Researcher: How does an antibody grip a largely helical surface where acidic and basic side chains crowd around a few greasy ones? That is the problem posed by this site on a DUF424 domain-containing protein from Candidatus Micrarchaeota.

The target is: MLLMKIFKKKNEKIVAVCDAELIGKVLREGELVLNLEKYADFYNGEQADEESVERELLTATSINLVGDKATGIAKRMKLVRDSDIKRIQKVPHVQVYRI

The starting Fv is: VH: QVQLQQSGSELVRPGASVKLSCKASGYTATIDYAHWVKQRPGQGLEWIGTITLNNRETYYDEKFKNKATLTVDTSSSTAFMQLSSLTSEDSAVYFCTRLMVDSENRRLSVYWGQGTLVTVSA VL: QAVVTQESALTTSPGETVTLTCRSSTGASLSKYIVNWVQEKPDHFFTGLIGDANNRMPGVPARFSGSLIGHKAALTITGAQTEDESVYFCALFRPRTVVFGGGTKLTVL

The predicted pose of the binder on its target:
């Protein structure tokens, strides 16, 4: 299950996607913190299937993806490489501007 | 200007196979999906299947999953569809469409090939 | 998948404005689709008119425009010409799949 939120400005399209089960979690590893409780609204948009996420990623200028399902879509589309994926408590996170 | 060139018409016997092609030129795309479409008079347009040039993943309509095989040659920007075990019901015009994202302006557009006539004749 | 309907036939006159529609049968939004409009000329010659919702394809006359609001996509011909007599299809693309309307035969008298 995926949640997707889209932010549009004049020449920018930010696509935020999160595996739904991760909403409300706070992930910590060393100095790295990913607070999906505090920042839930950034990801907590509409329920989306994989093809809907793929569709929106086609024209995204920036992406912010959390979770195995969300990051896996971008990797399969070859929008990101393994080296672009950071992990916190084994949860993958990708943040890429101007893709 | 994007141009899609499909291969020429085919006249084939029942039971044979045919391989159709769809080459894109005139533009650099960051993402490219090839959809294949069947048109028979009186039956409208039918989606056959889709192949992603970026990762070669394929998706088929259930009706065609044992009829069509989709492949690509990414170096030439060419998509292929093989139709197997041909019958008279396979006689149709087959269109290739390409869903592309322009690398310069990030515009998403759908382009249509000119179609390929396949005639299956006893 | 959304099932869509188009008018089976429409009649207009040269110089008139005509609107062809592609409507979700269930009332579901069409915003998840890349809405494409194509013109079928005689001998199965297809010409793309609208590549995504309102984006006119290069070389297409300015009298053609597309729109998408909710459950309805539309192709508008402002100042129809006799050469516009054709069958028009809406095609609803997603990355992996396509859904087609049944086509609208436009007669220009």
């Amino acid at each position: 299950m995926l949640l997707m939120k889209i932010f549009k400005k004049k020449n920018e399209k930010i696509v935020a996607v999160c595996d739904a089960e991760l909403i409300g979690k706070v992930l910590r590893e060393g100095e790295l913190v990913l607070n999906l409780e505090k920042y839930a609204d950034f990801y907590n948009g509409e329920q989306a299937d994989e093809e809907s996420v793929e569709r929106e990623l086609l024209t995204a200028t920036s992406i912010n993806l959390v979770g195995d399902k969300a990051t896996g879509i971008a990797k399969r589309m070859k929008l990101v490489r393994d080296s672009d994926i950071k992990r916190i408590q084994k949860v993958p996170h990708v943040q890429v501007y101007r893709i | 200007q994007v141009q899609l060139q499909q291969s020429g018409s085919e006249l084939v016997r029942p039971g044979a196979s045919v391989k159709l092609s769809c080459k894109a030129s005139g533009y650099t795309a960051t993402i490219d999906y090839a959809h294949w479409v069947k048109q028979r008079p009186g039956q409208g347009l039918e989606w056959i299947g889709t192949i992603t040039l970026n990762n070669r993943e394929t998706y088929y309509d259930e009706k065609f999953k044992n009829k069509a095989t989709l492949t690509v040659d990414t170096s030439s920007s060419t998509a292929f569809m093989q139709l197997s075990s041909l019958t008279s019901e396979d006689s149709a015009v087959y269109f290739c469409t390409r869903l592309m994202v322009d690398s310069e302006n990030r515009r998403l557009s759908v382009y249509w090939g000119q179609g390929t006539l396949v005639t299956v004749s006893a | 998948q959304a099932v869509v309907t188009q008018e089976s036939a429409l009649t207009t006159s040269p110089g008139e404005t005509v609107t062809l529609t592609c409507r979700s049968s269930t009332g579901a939004s069409l915003s998840k689709y890349i809405v494409n409009w194509v013109q079928e000329k005689p001998d199965h010659f297809f010409t793309g008119l609208i590549g995504d919702a309102n984006n006119r394809m290069p070389g297409v006359p300015a009298r053609f425009s597309g729109s998408l609001i909710g459950h309805k996509a539309a192709l508008t011909i402002t100042g129809a010409q006799t050469e516009d007599e054709s069958v028009y299809f809406c095609a609803l693309f997603r990355p992996r799949t396509v859904v087609f309307g049944g086509g609208t035969k436009l007669t220009v008298l």

Modeller: Every structure and effect on binding here is computed, not measured. H: and L: mark the antibody's heavy and light chains, each numbered sequentially, and unprefixed residues such as L58 are the target's. Each step is compared with the template, the best design so far.

Researcher: Take H:I31F with H:V110M. H:I31, in CDR-H1, rests on L58, while H:V110, in CDR-H3, has no lasting contact. Is this variant worse at binding than the template?

Modeller: No, it is predicted to be better, and becomes the template. H:F31 reaches M77 and L79 as well as L58, while H:M110 stays off the target. The ring plausibly covers more hydrophobic surface, though the mutations are not separated here.

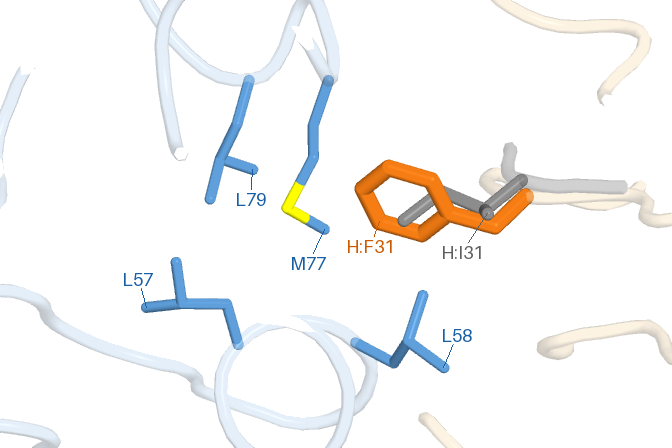
H:I31F beside L58, M77 and L79, with the old side chain gray, the new one orange and target residues blue. These views use one predicted model apiece and draw its polar contacts as dashes; only those that persist from model to model count as bonds in the text.

Researcher: L:P95, in CDR-L3, lies against E54, R55 and L58. Is L:P95I a tighter or a looser binder?

Modeller: Looser, by prediction. Isoleucine keeps R55 and L58 but loses E54, and the L:R96 salt bridge to E51 goes too. Proline's compact ring may hold this loop in a shape that fits the helix.

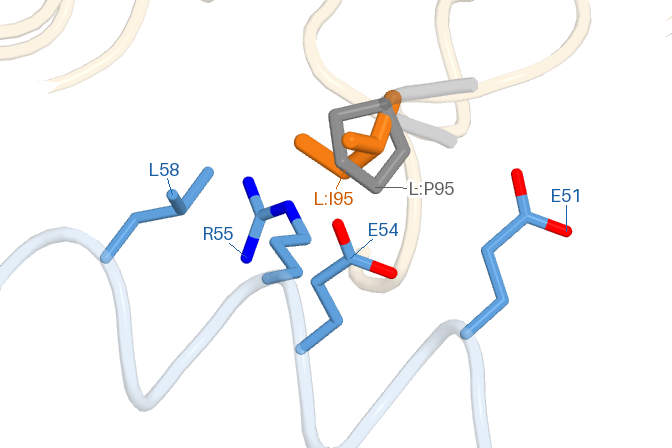
L:P95I with E51, E54, R55 and L58.

Researcher: H:L108, in CDR-H3, contacts T59, and the backbone of L:Y33, in CDR-L1, hydrogen-bonds to R55. Rank H:L108S plus L:Y33K against the template.

Modeller: The template is expected to bind far more strongly. The variant has no reliable docked arrangement. Lost leucine packing or a new positive charge near R55 could be responsible.

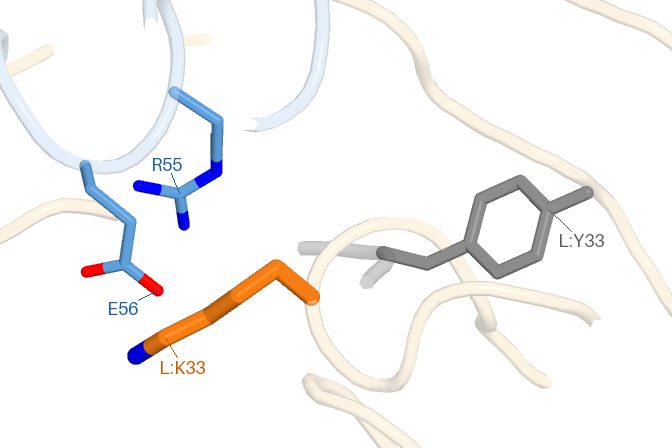
L:Y33K with R55 and E56.

Researcher: H:N54, in CDR-H2, grazes M77 and K78, and L:K32, in CDR-L1, grazes S52 and R55. What's the verdict on H:N54I with L:K32W?

Modeller: Unfavourable, with much weaker predicted binding. H:I54 packs against K78 and makes a backbone hydrogen bond to it, and L:W32 meets M4, E46 and S52. But the antibody shifts, and L:P95 leaves L58. The new contacts seem to come at the expense of the existing fit.

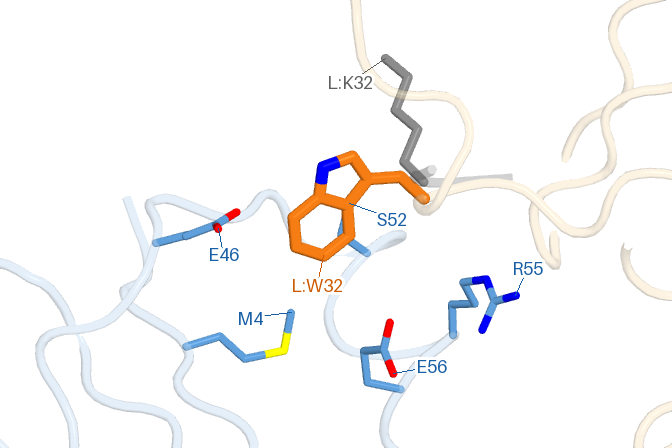
L:K32W with M4, E46, S52, R55 and E56.

Researcher: L:D52, in CDR-L2, forms a salt bridge with R55. Does L:D52N bind worse?

Modeller: No, it is modelled as about equivalent, and the template stays. The bridge disappears, as does that between L:R96 and E51, while the L:K32 backbone gains a hydrogen bond to R55. Water may offset much of such an ion pair's value.

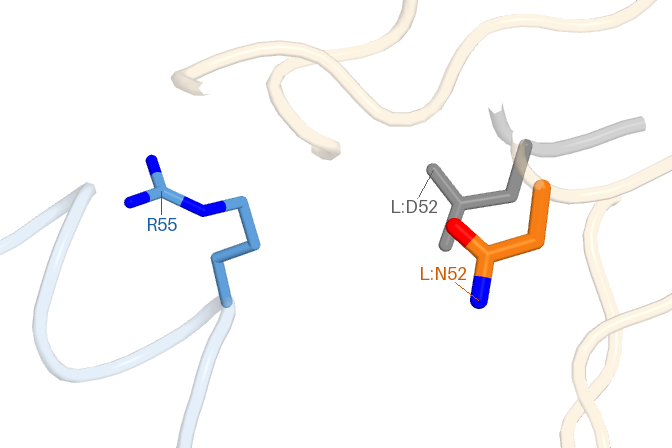
L:D52N with R55.

Researcher: L:F93, in CDR-L3, has no persistent contact with the target. Is L:F93Q tighter or looser?

Modeller: Tighter in the prediction, so it joins the template. Glutamine makes no lasting contact either. L:P95 regains packing against E51, and L:R96 loses its bridge to that residue. The loop may settle differently, but the contacts don't explain the gain.

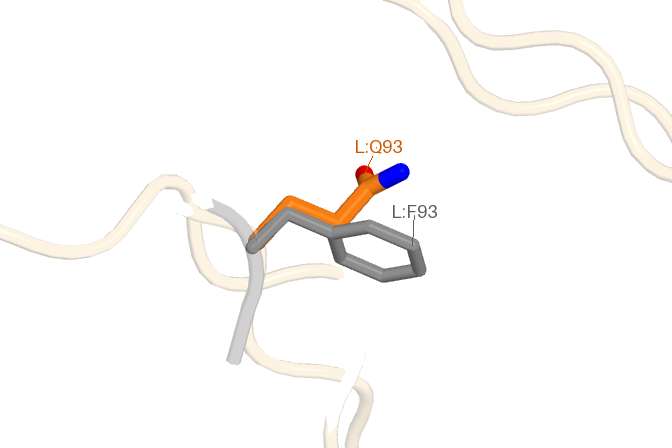
L:F93Q, with no target residue near enough to draw.

Researcher: H:F31 covers L58, M77 and L79, while L:T97, in CDR-L3, only brushes E51. Which binds more strongly, the template or H:F31V plus L:T97N?

Modeller: The template, as computed. Valine retains only L58, and L:N97 still just brushes E51. H:N54 gains a hydrogen bond to the M77 backbone, but L:P95 and L:R96 lose contacts with E51. Reduced hydrophobic coverage is a likely cause, though either mutation could contribute.

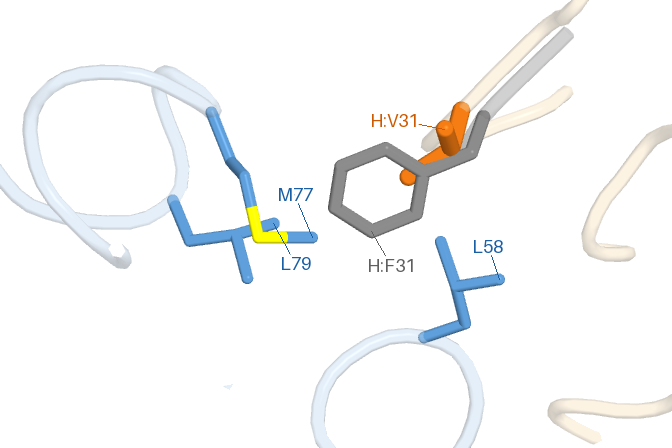
H:F31V with L58, M77 and L79.

Researcher: In this template, the L:K32 backbone hydrogen-bonds to R55. What about L:K32R?

Modeller: Neutral: predicted binding is essentially unchanged, and lysine stays. Arginine preserves both the charge and that bond, which needs no particular side chain.

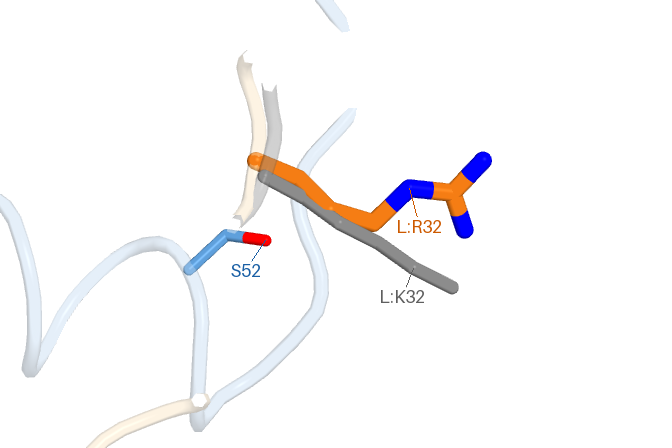
L:K32R with S52.

Researcher: H:Y33, in CDR-H1, hydrogen-bonds to E54 and leans on L58. H:Y59, in CDR-H2, makes no regular contact. Is H:Y33E with H:Y59D worse than the template?

Modeller: Yes, far worse by prediction, with no trustworthy placement on the target. Glutamate would replace a hydrogen-bond donor with a like charge beside E54 and remove the ring from L58. The added aspartate may share the blame.

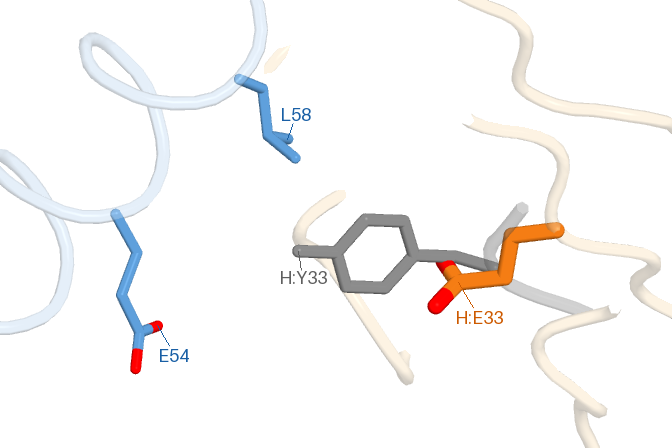
H:Y33E with E54 and L58.

Researcher: L:V98, in CDR-L3, does not steadily engage the target. Is L:V98L tighter or looser?

Modeller: Neither; computed affinity roughly matches the template, which is kept. Leucine also stays clear of the target, so its extra carbon presumably has little to offer.

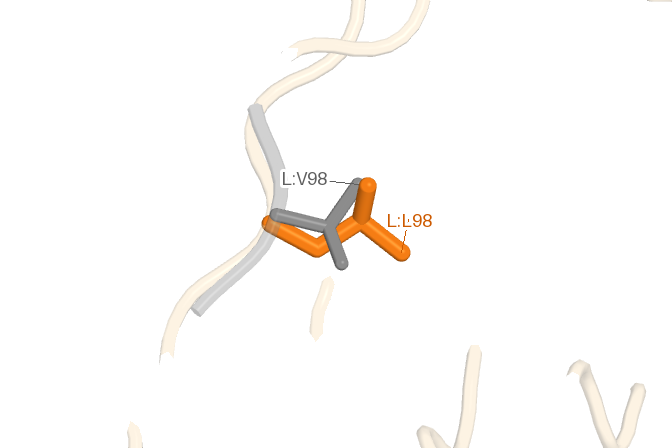
L:V98L, with no target residue within drawing range.

Researcher: L:P95 now sits against E51, E54, R55 and L58. How does L:P95D rank against the template?

Modeller: The template is predicted to bind much more strongly, and the variant finds no convincing binding position. Aspartate would put a carboxylate close to E51 and E54 while giving up proline's nonpolar surface and backbone restraint.

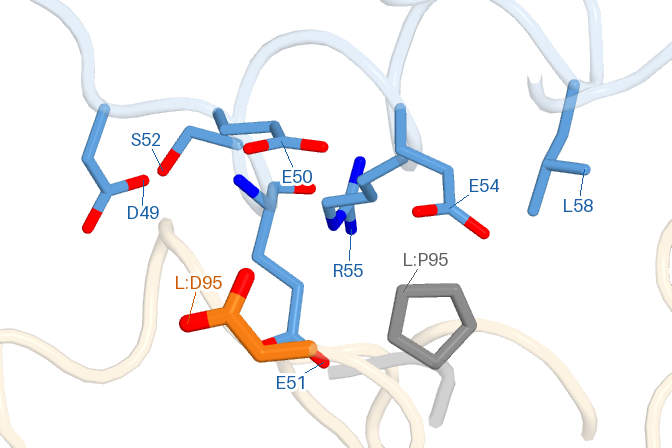
L:P95D laid onto the earlier design's pose, with E51, E54, R55 and L58 among the residues drawn.

Researcher: H:F31 spans L58, M77 and L79, and L:Y33 bonds to R55 through its backbone. What's the verdict on H:F31I with L:Y33F?

Modeller: Unfavourable, with weaker modelled binding. H:I31 touches L58 and L79 but misses M77, while L:F33 keeps the backbone bond. That points toward the smaller side chain at H:31, without clearing the loss of the tyrosine hydroxyl.

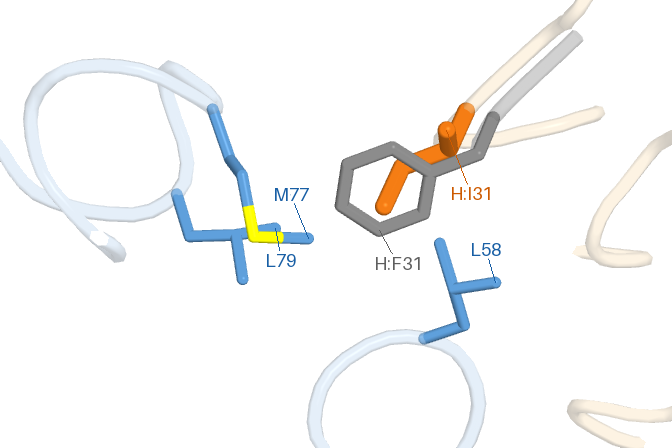
H:F31I with L58, M77 and L79.

Researcher: L:S31, in CDR-L1, skims R55, and L:P95 nestles against E51, E54, R55 and L58. Is L:S31E with L:P95K a worse binder?

Modeller: Yes, it is expected to be far worse, and no dependable complex emerges. Lysine might seem suited to the glutamates, but it would also crowd R55 and lack proline's rigidity. The part played by L:E31 is unresolved.

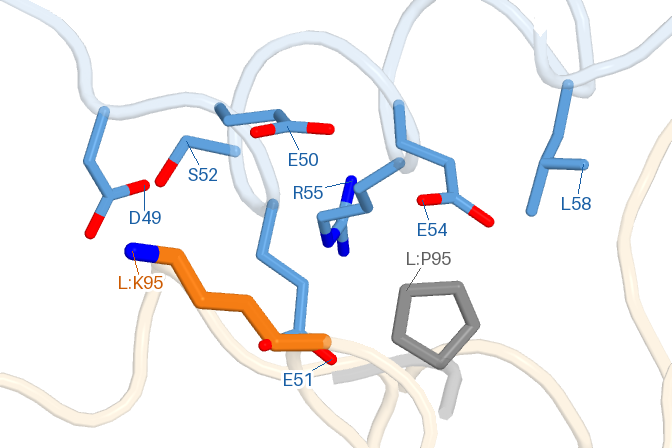
L:P95K laid onto the earlier design's pose, with E51, E54, R55 and L58 among the residues drawn.

Researcher: With proline touching those same residues, is L:P95V tighter or looser?

Modeller: Looser, according to the model. Valine touches everything proline did, yet L:R94 loses its salt bridge to E51. Together with the other replacements, this suggests that proline shapes the loop as well as filling space.

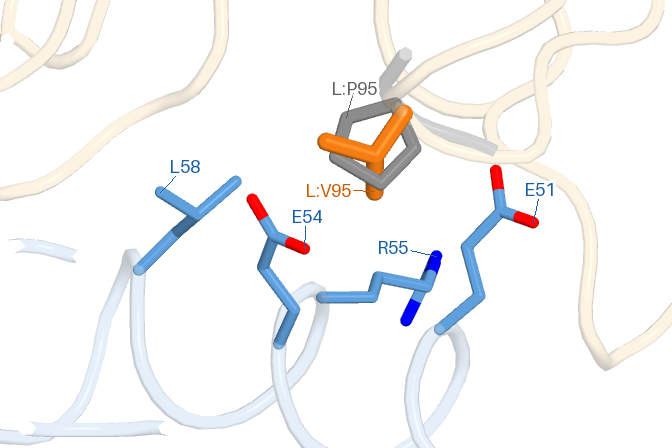
L:P95V with E51, E54, R55 and L58.

Researcher: Neither H:T52, in CDR-H2, nor H:S109, in CDR-H3, keeps contact with the target. Rank H:T52V plus H:S109Y against the template.

Modeller: The variant is predicted to be stronger, and both mutations are carried forward. Neither new residue holds on to the target, so contacts give no explanation. One or both might support the binding loops.

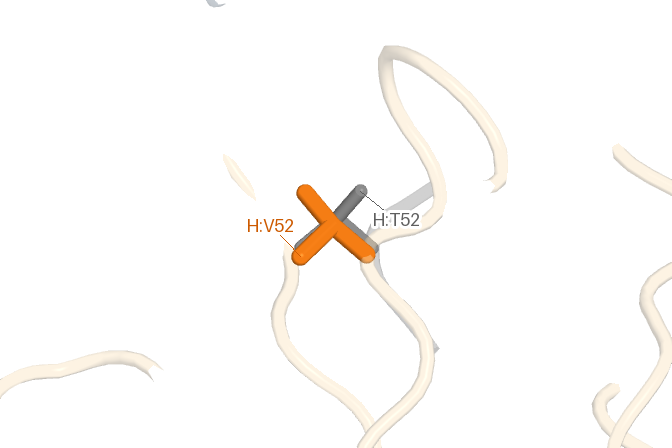
H:T52V, with no target residue close enough to show.

Researcher: H:F31 still contacts L58, M77 and L79. What's the verdict on H:F31V alone?

Modeller: Unfavourable: computed binding weakens. Valine again reaches only L58. H:N54 picks up K78, and H:R106 lets go of T61. With this mutation isolated, phenylalanine's advantage over valine is clear, and probably comes from reaching M77 and L79.

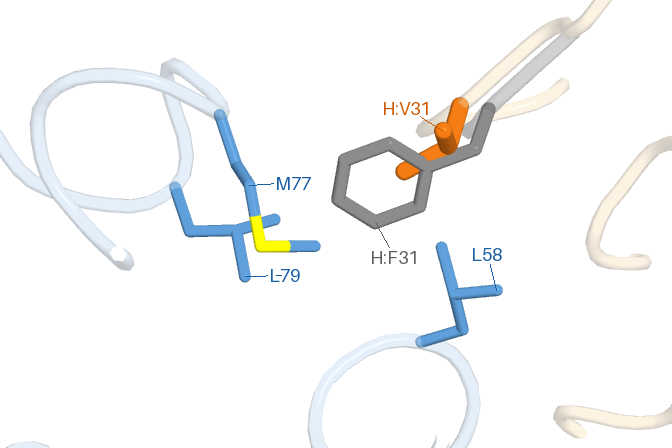
H:F31V beside L58, M77 and L79.

Researcher: H:L108 lies on L58 and T59, and L:P95 on E54, R55 and L58. Is H:L108V with L:P95G worse at binding?

Modeller: Yes, much worse in the prediction. Valine hardly reaches T59, glycine makes no stable contact, and L:R96 loses its bridge to E50. Both mutations strip cover from L58, and glycine probably loosens the loop, but their shares can't be separated.

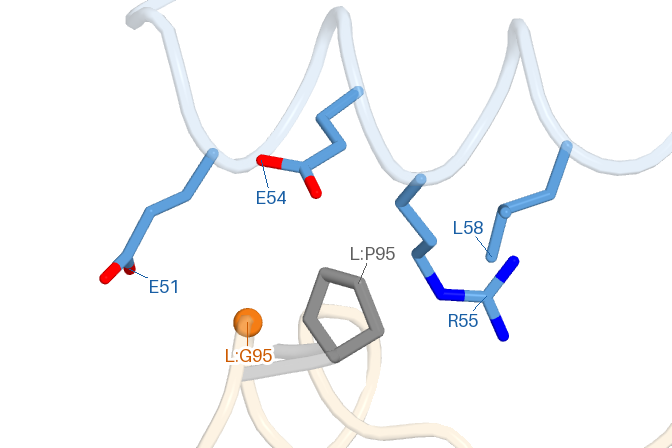
L:P95G with E51, E54, R55 and L58.

Researcher: Here L:K32 lightly touches S52 and R55, and L:T97 lightly touches E51. Is L:K32R with L:T97S tighter or looser?

Modeller: Neither; predicted affinity is about level, so the template stands. Arginine grazes R55, serine grazes E51, and L:R96 stops packing against E54. These fringe positions seem to tolerate conservative changes.

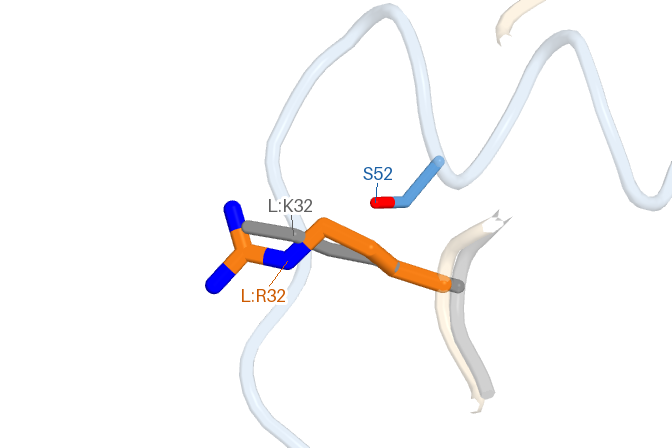
L:K32R beside S52.

Researcher: Which design is best overall?

Modeller: The one carrying H:I31F, H:T52V, H:S109Y, H:V110M and L:F93Q. It is predicted to bind far better than the start, with a confidently modelled interface.

Its sequences are: VH: QVQLQQSGSELVRPGASVKLSCKASGYTATFDYAHWVKQRPGQGLEWIGTIVLNNRETYYDEKFKNKATLTVDTSSSTAFMQLSSLTSEDSAVYFCTRLMVDSENRRLYMYWGQGTLVTVSA VL: QAVVTQESALTTSPGETVTLTCRSSTGASLSKYIVNWVQEKPDHFFTGLIGDANNRMPGVPARFSGSLIGHKAALTITGAQTEDESVYFCALQRPRTVVFGGGTKLTVL

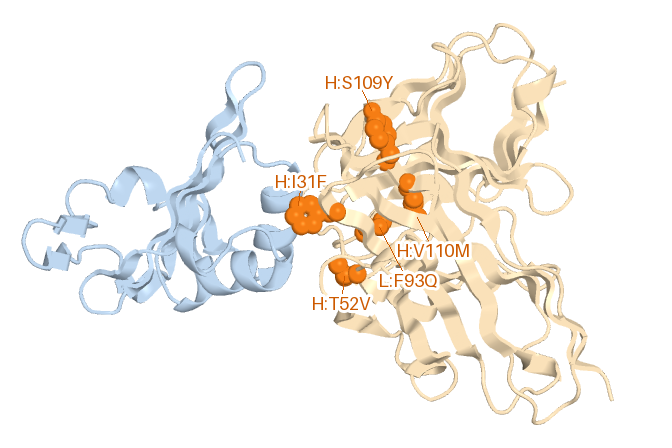
The final complex, with the target pale blue, the binder pale orange and side chains that differ from the start as orange spheres.

Researcher: So what does this target want from a binder?

Modeller: The predictions favour nonpolar cover around L58. That means phenylalanine at H:31, extending to M77 and L79, and proline at L:95, where every replacement fares worse. H:V101, H:L108 and H:Y33 complete the cover, and the tyrosine also hydrogen-bonds to E54.

Around this core, the best model matches charges: L:R94 with D49, L:R96 with E50 and E54, and H:E57 with R76. H:N55 and H:R106 hydrogen-bond to the target's backbone. None of these positions is varied, and the bridge from L:D52 to R55 appears dispensable. Changes away from direct contact can also help, for reasons that remain unclear.

The predictions argue against shrinking H:31 or replacing L:P95, especially with aspartate. On the less certain evidence of paired mutations, they also disfavour trimming H:L108, putting acid at H:33 or lysine at L:33, and adding hydrophobic bulk at the rim that displaces the antibody.